Designing a small binder for a Sphingomonadales monooxygenase

How can a small helical protein hold on to a surface that is both charged and oily? This site on a Sphingomonadales monooxygenase combines several arginines with nonpolar side chains and exposed backbone, and a binder must make up for the water it displaces from them. All structures and binding effects here are computed, not measured, and may be mistaken.

Target sequence: MIDPRQFRDVLGAYPTGVCVVTALAESGERFGLVVGSFTSISLDPPLVGFFPDKRSGTWPKIAATGRFCVNVLGADQLSLCRRFAARAEDKFAELAHGLSPAGLPVLDNAIAWIDCTIERVTEVGDHWLVVGAVEALGKEGAGNPLLFFRGQYHDLALLAD

Starting binder: KKISEMSREELIALMEEYIKSIRQYIAAGEMSEAAIKDFREYYKEFKKIKDTGTLEELRKLLRELMQFFFFVAQ

Predicted complex (target, then binder):
Amino acid sequence: MIDPRQFRDVLGAYPTGVCVVTALAESGERFGLVVGSFTSISLDPPLVGFFPDKRSGTWPKIAATGRFCVNVLGADQLSLCRRFAARAEDKFAELAHGLSPAGLPVLDNAIAWIDCTIERVTEVGDHWLVVGAVEALGKEGAGNPLLFFRGQYHDLALLAD
Amino acid sequence: KKISEMSREELIALMEEYIKSIRQYIAAGEMSEAAIKDFREYYKEFKKIKDTGTLEELRKLLRELMQFFFFVAQ
Repeated sequence: MIDPRQFRDVLGAYPTGVCVVTALAESGERFGLVVGSFTSISLDPPLVGFFPDKRSGTWPKIAATGRFCVNVLGADQLSLCRRFAARAEDKFAELAHGLSPAGLPVLDNAIAWIDCTIERVTEVGDHWLVVGAVEALGKEGAGNPLLFFRGQYHDLALLAD
Repeated sequence: KKISEMSREELIALMEEYIKSIRQYIAAGEMSEAAIKDFREYYKEFKKIKDTGTLEELRKLLRELMQFFFFVAQ
């Protein structure tokens, strides 16, 4: 049996980026979910994925829309990460944002965005594996990514040669 | 502000913010029973070291709590 505390400690040695997965209901309600588990999956067809917790209150709302946009956060967007990780009634209250080609929220100054339709949702232990079919994607700028590593948020430092 | 640069009071305040957030997820039914059990152990440790632990003990626990929250709040 693997101790969950040890599991998280060891897995913390693997750095991740930080993304906010956004969606829009037919009602106009907007959703956002912070994920560190985002990855590319396939080039042909173009697929991406992430692993939301089965107990997430937000993932079912996003899933019901059938579509989502992945927003890759920049190093200066820790406050957005904290906003979307917090439990709040409306995470978009007073938050300016743009729209993707699919009409989904794109967070201002996110360093990349990826429009998806939900291709597959598979149960994997206490999480879902969500596979998104990429419909459109783009970059906003050249900023450094927000990173999570060993229980802390980091900027990127270029290695000296 | 880097964890290594925080005062004792700042470390405690930030840990209390994470504890509050975790409790909100629990109250909403958005945390598994296994994760709630893990949280209770982190909270026991926090109470034990809050007033008498070293700065390094507080920093270590804060990093573990942030890792826990990052893992469970997705």

Each design is compared with the parent sequence, meaning the best binder so far. Mutations are always in the binder, and residues marked "target" belong to the enzyme.

1. What do E30Y, Y42M and E64D do? Loop residue E30 forms a salt bridge with target R87, Y42 in helix 2 hydrogen-bonds to target R8, and E64 in helix 3 pairs with target R5. Predicted affinity is lower. D64 keeps its pairing, but Y30 and M42 make only nonpolar contacts, so the lost polar bonds are a likely cost.

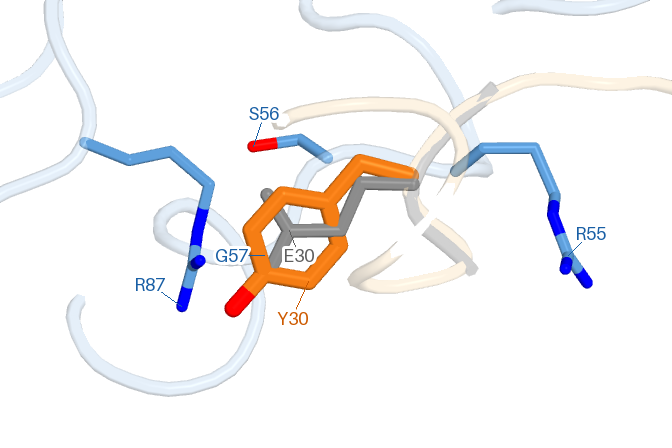
E30Y beside target R55, G57 and R87, with the old side chain gray, the new one orange and the target blue. Each close-up shows one of several predicted models, with close polar atoms joined by dashes; the discussion ignores those that don't recur across predictions.

2. How does the binder respond to D38K, R63L and M66F? D38 in helix 2 pairs with target R8, while in helix 3 R63 rests on target Q152 and M66 on target G151 and Y153. Predicted affinity falls sharply. The binder cannot be placed reliably, so its contacts are unknown, though a lysine facing an arginine could plausibly repel it.

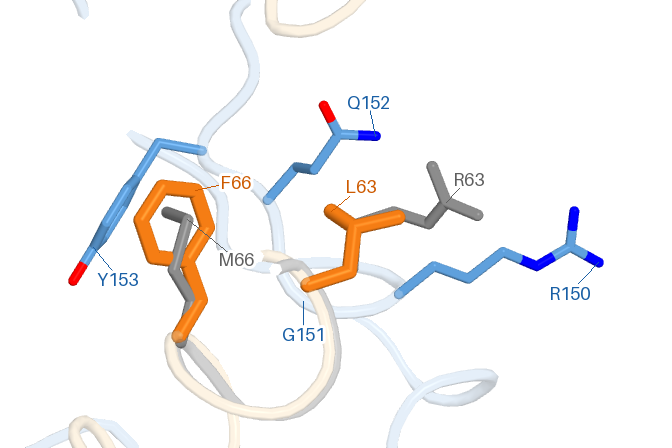
M66F and R63L near target G151, Q152 and Y153.

3. What follows from I3L, E64D and V72I? I3, near the N-terminus, lies against target Q152, E64 pairs with target R5, and V72 grazes target D53. Predicted affinity is essentially unchanged, and the starting binder remains the parent. L3 and D64 keep their partners, although D64 also nears the negative target D9, and I72 makes no lasting contact. These conservative swaps seem to preserve the useful chemistry.

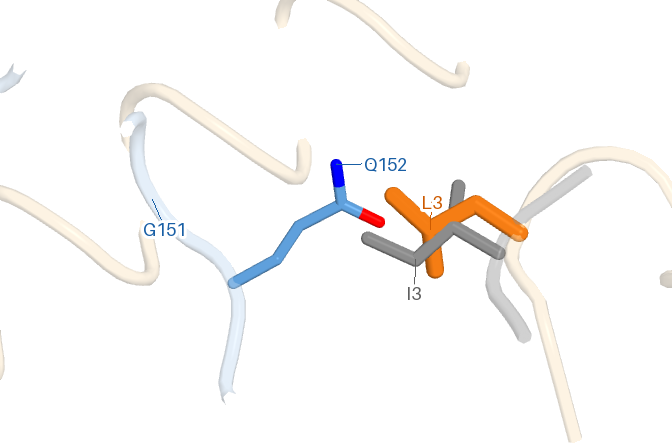
I3L near target G151 and Q152.

4. What about S21L, Q67Y and F71E? S21 in helix 1 has no regular partner. In helix 3, Q67 touches target R8 and hydrogen-bonds to the target G151 backbone, while F71 lies against target F7 and R8. Predicted affinity is higher, and all three mutations enter the parent sequence. Y67 spreads across target R8, G12, F148 and G151, E71 forms a salt bridge with target R8, and L21 brushes target A86. Broader packing and the new charge pair probably outweigh the hydrogen bonds lost, including Y42's, though no mutation is tested alone.

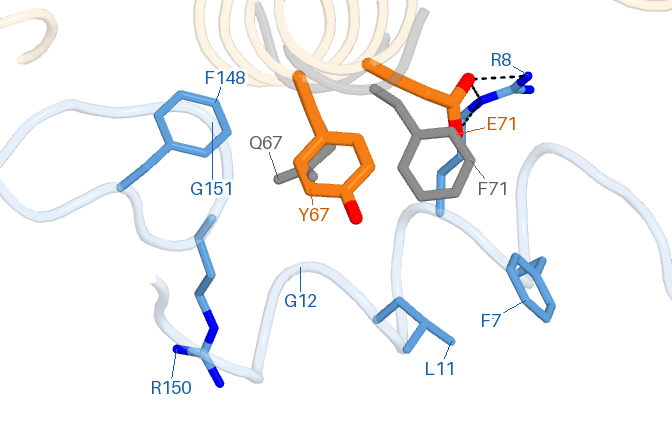
Q67Y and F71E among target F7, R8, G12, F148 and G151.

5. Where do Y25D, S32W and F70E lead? Y25 in helix 1 hydrogen-bonds to the target A85 backbone and leans on target R87, and loop residue S32 skims target R55. F70 in helix 3 nestles among target V18, G36, F148 and Y153. Predicted affinity is much lower. The binder sits differently, with D25 paired to target R55, W32 on the patch Y67 occupied, and E70 out of the pocket. The cost of burying a charge there may help drive the rearrangement.

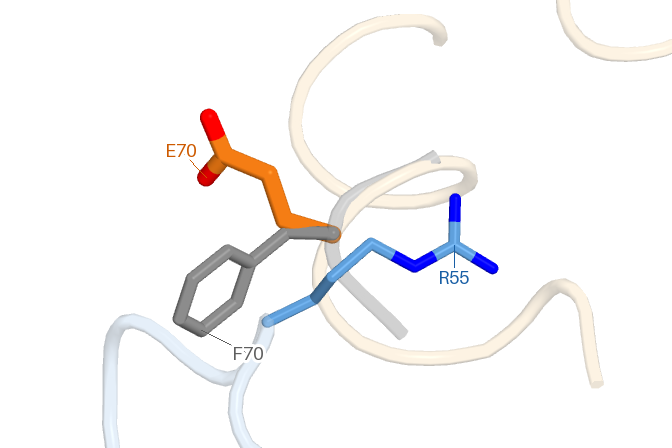
F70E near target R55, with the parent overlaid on the variant's pose.

6. What happens with E30Q, Y67K and E71K? E30 pairs with target R87, Y67 covers the patch around target G12, and E71 pairs with target R8. Predicted affinity drops steeply. No dependable arrangement emerges, but removing acids and adding lysines probably sets the binder against the target's positive charge.

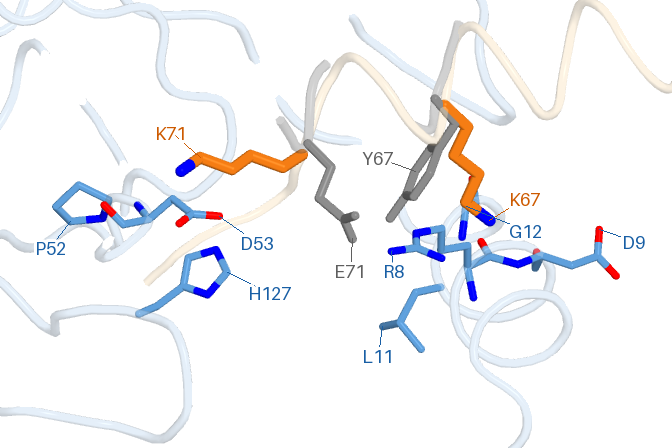
Y67K and E71K overlaid on the parent's pose, near target R8, L11 and G12.

7. How do M31P, Y42R and E45Y fare? Loop residue M31 lightly touches target R55, and in helix 2 Y42 rests on target R5 while E45 forms a salt bridge with it. The result is far lower predicted affinity. P31 gains a backbone hydrogen bond to target R55, but Y45 loses contact and R42 sits beside target R5. Exchanging attraction for repulsion is the likely problem.

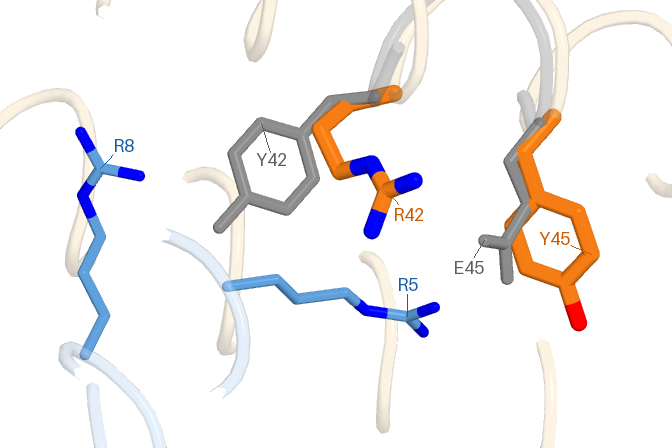
Y42R and E45Y near target R5 and R8.

8. What is the effect of L61W, F70V and Q74I? L61 in helix 3 grazes target R5, F70 fills its pocket, and the terminal Q74 hydrogen-bonds to the backbone of target G36, S37 and D53. Predicted affinity is greatly reduced. The binder's position is too uncertain to read contacts from. Valine may underfill the pocket, and isoleucine lacks glutamine's hydrogen-bonding amide.

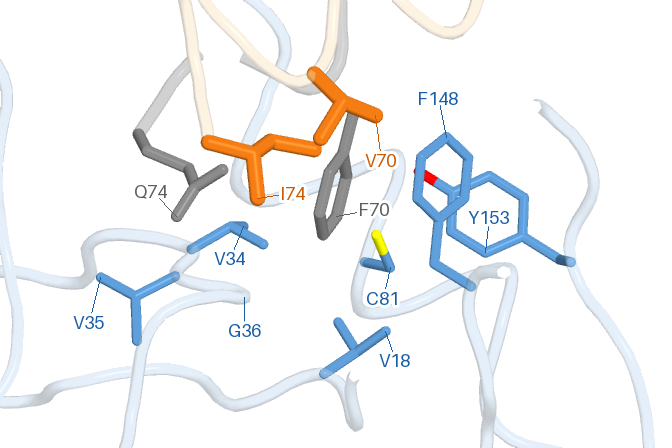
Q74I and F70V near target V18, V35, G36 and F148.

9. What comes of E30M, E64D and F70Y? E30 and E64 pair with target R87 and R5 respectively, and F70 occupies the nonpolar pocket. Predicted affinity is much lower. M30 cannot form a salt bridge, while Y70 hydrogen-bonds to target T16 but loses target V18 and Y153. D64 keeps its pairing and was tolerated in design 3, so suspicion falls mainly on the other two mutations.

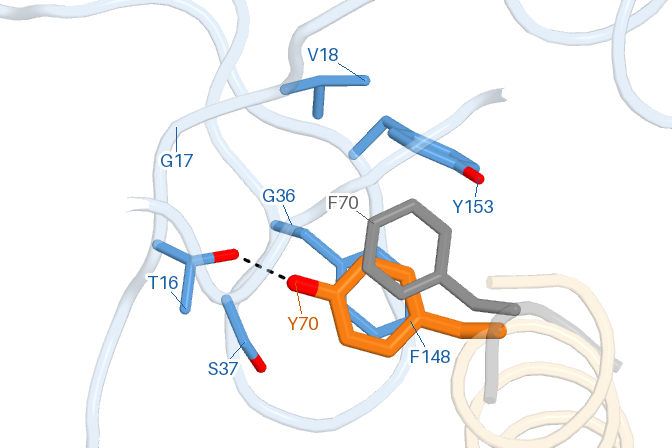
F70Y among target T16, V18, G36, F148 and Y153.

10. What changes with S32H, E45D and Q74N? S32 skims target R55, E45 pairs with target R5, and Q74 bonds to the backbone of target G36, S37 and D53. Predicted affinity declines. H32 settles against target R55 and D45 keeps the salt bridge, but N74 misses target S37. The shorter amide may lack the necessary reach.

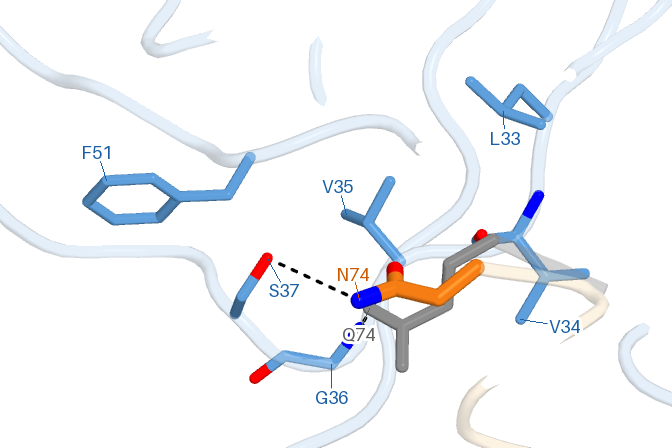
Q74N near target V35, G36 and S37.

11. How do L21M, Y42N and F70Y compare with the parent? L21 brushes target A86, Y42 rests on target R5, and F70 sits in its pocket. Predicted affinity is far lower. M21 loses contact, N42 hydrogen-bonds to target R5, and Y70 again bonds to target T16 while leaving target V18 and Y153. The new hydrogen bonds apparently fail to repay the lost packing.

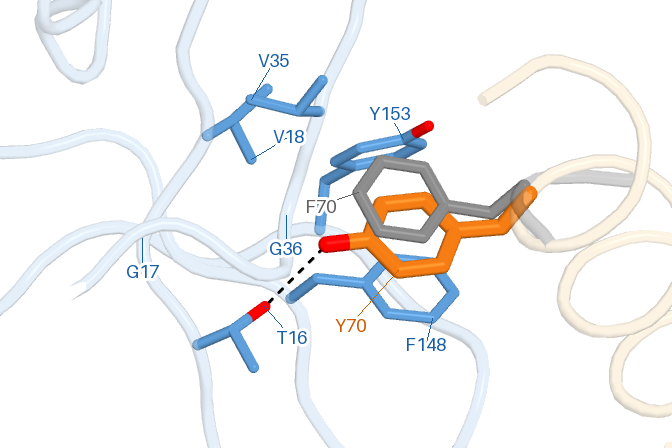
F70Y near target T16, V18, F148 and Y153.

12. What results from I3K, M31F and D38K? I3 lies against target Q152, M31 skims target R55, and D38 touches target P4 and pairs with target R8. Predicted affinity plunges, and the binder finds no trustworthy placement. Design 2 also contains D38K and behaves alike, which implicates this charge reversal without isolating it.

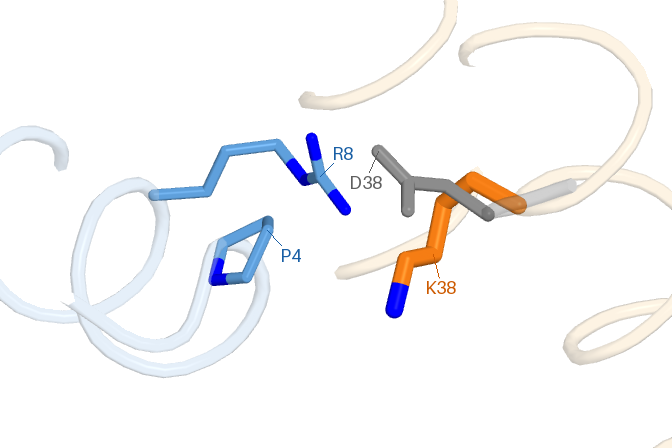
D38K near target P4 and R8.

13. What do Y18E, M31V and R59Q bring? Neither Y18 in helix 1 nor R59 in helix 3 has a regular partner, and M31 skims target R55. Predicted affinity rises, and these mutations join the parent sequence. E18 forms a salt bridge with target R82, which F69 now touches too, while V31 and Q59 add no contacts. The new pair is the most visible explanation, but removing a positive charge at 59 may also help.

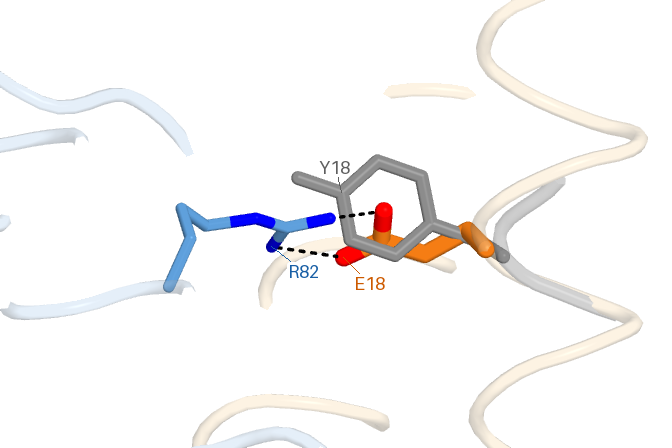
Y18E beside target R82.

14. How does the new parent take E45K, F70Y and E71Q? E45 and E71 pair with target R5 and R8 respectively, and F70's pocket now includes target V34. Predicted affinity is lower. K45 faces the positive target R5, and Q71 offers target R8 a hydrogen bond in place of a salt bridge. Y70 bonds to target T16 and G17 and keeps most of its packing, so the charge changes may account for much of the loss.

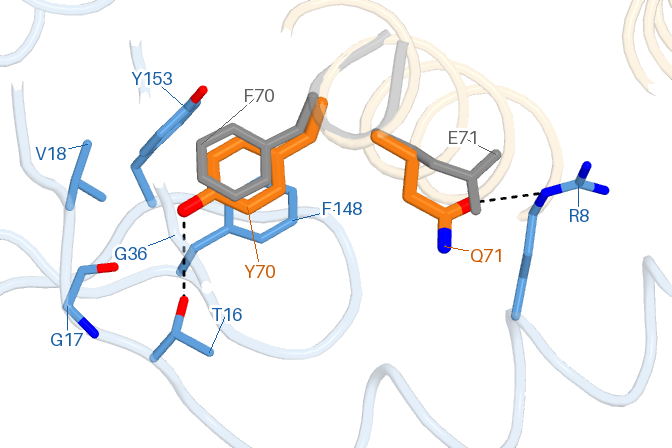
F70Y and E71Q near target R8, T16, G17 and F148.

15. What about E30R, F69L and F70L? E30 pairs with target R87, F69 in helix 3 lies across target R82 and A85, and F70 fills the pocket. Predicted affinity goes down. R30 brings positive charge beside target R87, L69 scarcely reaches its partners, and L70 retains only target V34 and F148. Repulsion and thinner packing could both contribute.

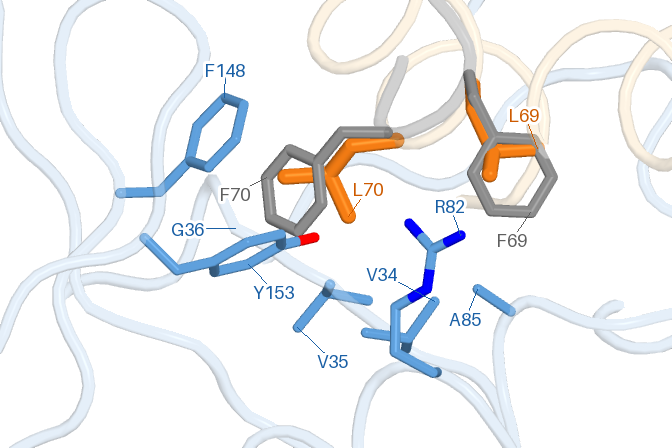
F70L and F69L near target V34, R82, A85 and F148.

16. Where do V31W, E45G and Y67S take the binder? V31 skims target R55, E45 pairs with target R5, and Y67 covers target R8, G12 and F148. They give much lower predicted affinity. W31 gains nothing, G45 loses the salt bridge, and S67 trades the ring's packing for a hydrogen bond to the target G151 backbone. Besides these likely costs, glycine may loosen helix 2.

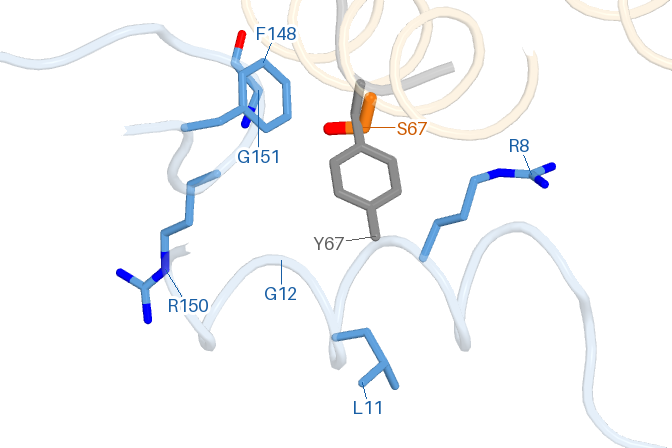
Y67S near target R8, G12, F148 and G151.

17. What follows from E18D, K60T and L61E? E18 pairs with target R82, while in helix 3 K60 carries a positive charge near target R5 and L61 grazes that arginine. Predicted affinity decreases. T60 removes the repulsion and E61 pairs with target R5, but E45 loses its own bridge there. The acids seem merely to swap roles, while D18 appears too short to reach target R82.

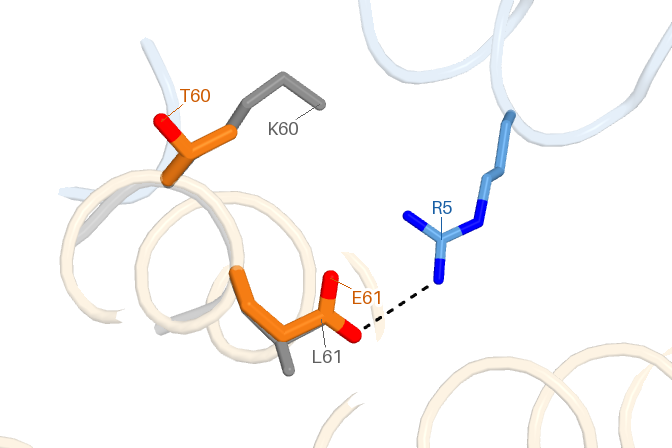
L61E and K60T near target R5.

18. How do Y42A, F69L and E71I perform? Y42 rests on target R5, F69 spans target R82 and A85, and E71 pairs with target R8. Predicted affinity is lower. None of the replacements keeps a lasting contact, which suggests that smaller nonpolar side chains supply neither the reach nor the charge these positions use.

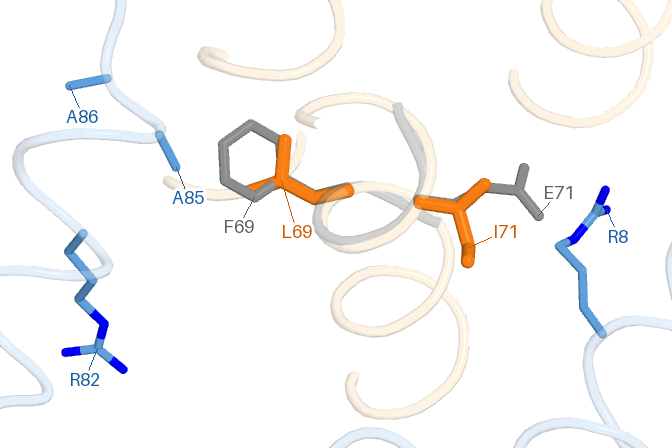
F69L and E71I near target R8, R82 and A85.

The best binder overall is design 13, which carries Y18E, S21L, M31V, R59Q, Q67Y and F71E. Its predicted affinity exceeds that of the starting binder, and its interface is modelled with confidence.

Final sequence: KKISEMSREELIALMEEEIKLIRQYIAAGEVSEAAIKDFREYYKEFKKIKDTGTLEELQKLLRELMYFFFEVAQ

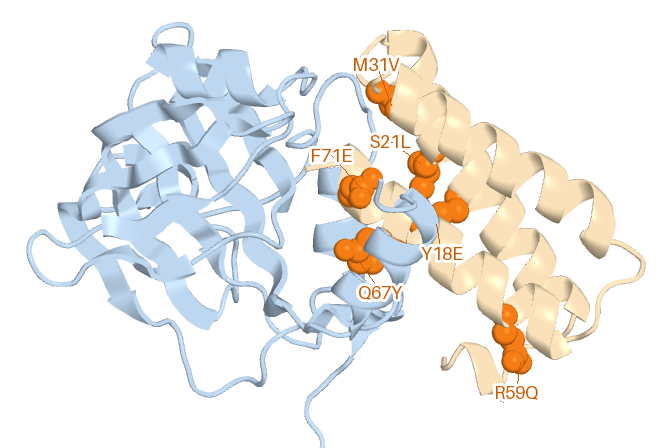
The final complex, with the target pale blue, the binder pale orange and side chains that differ from the start as orange spheres.

What does this target want? The predictions favor an aromatic center on helix 3, surrounded by acids, although grouped mutations leave each position's share uncertain. F70 fills the pocket formed by target V18, V34, G36, F148 and Y153, and every design replacing it has lower predicted affinity, even with tyrosine. Y67 covers target R8, G12 and F148, F69 covers target R82 and A85, and Y42 and Y25 lean on target R5 and R87 respectively. At the end of the chain, glutamine 74 has the length and polarity to reach the target backbone.

Around this center, the predictions favor E18 for target R82, E30 for target R87, D38 and E71 for target R8, and E45 and E64 for target R5. Aspartate appears acceptable at 64 but too short at 18. They argue against putting new positive charges beside these arginines, shrinking the aromatic side chains, or giving up salt bridges and close packing to gain a hydrogen bond.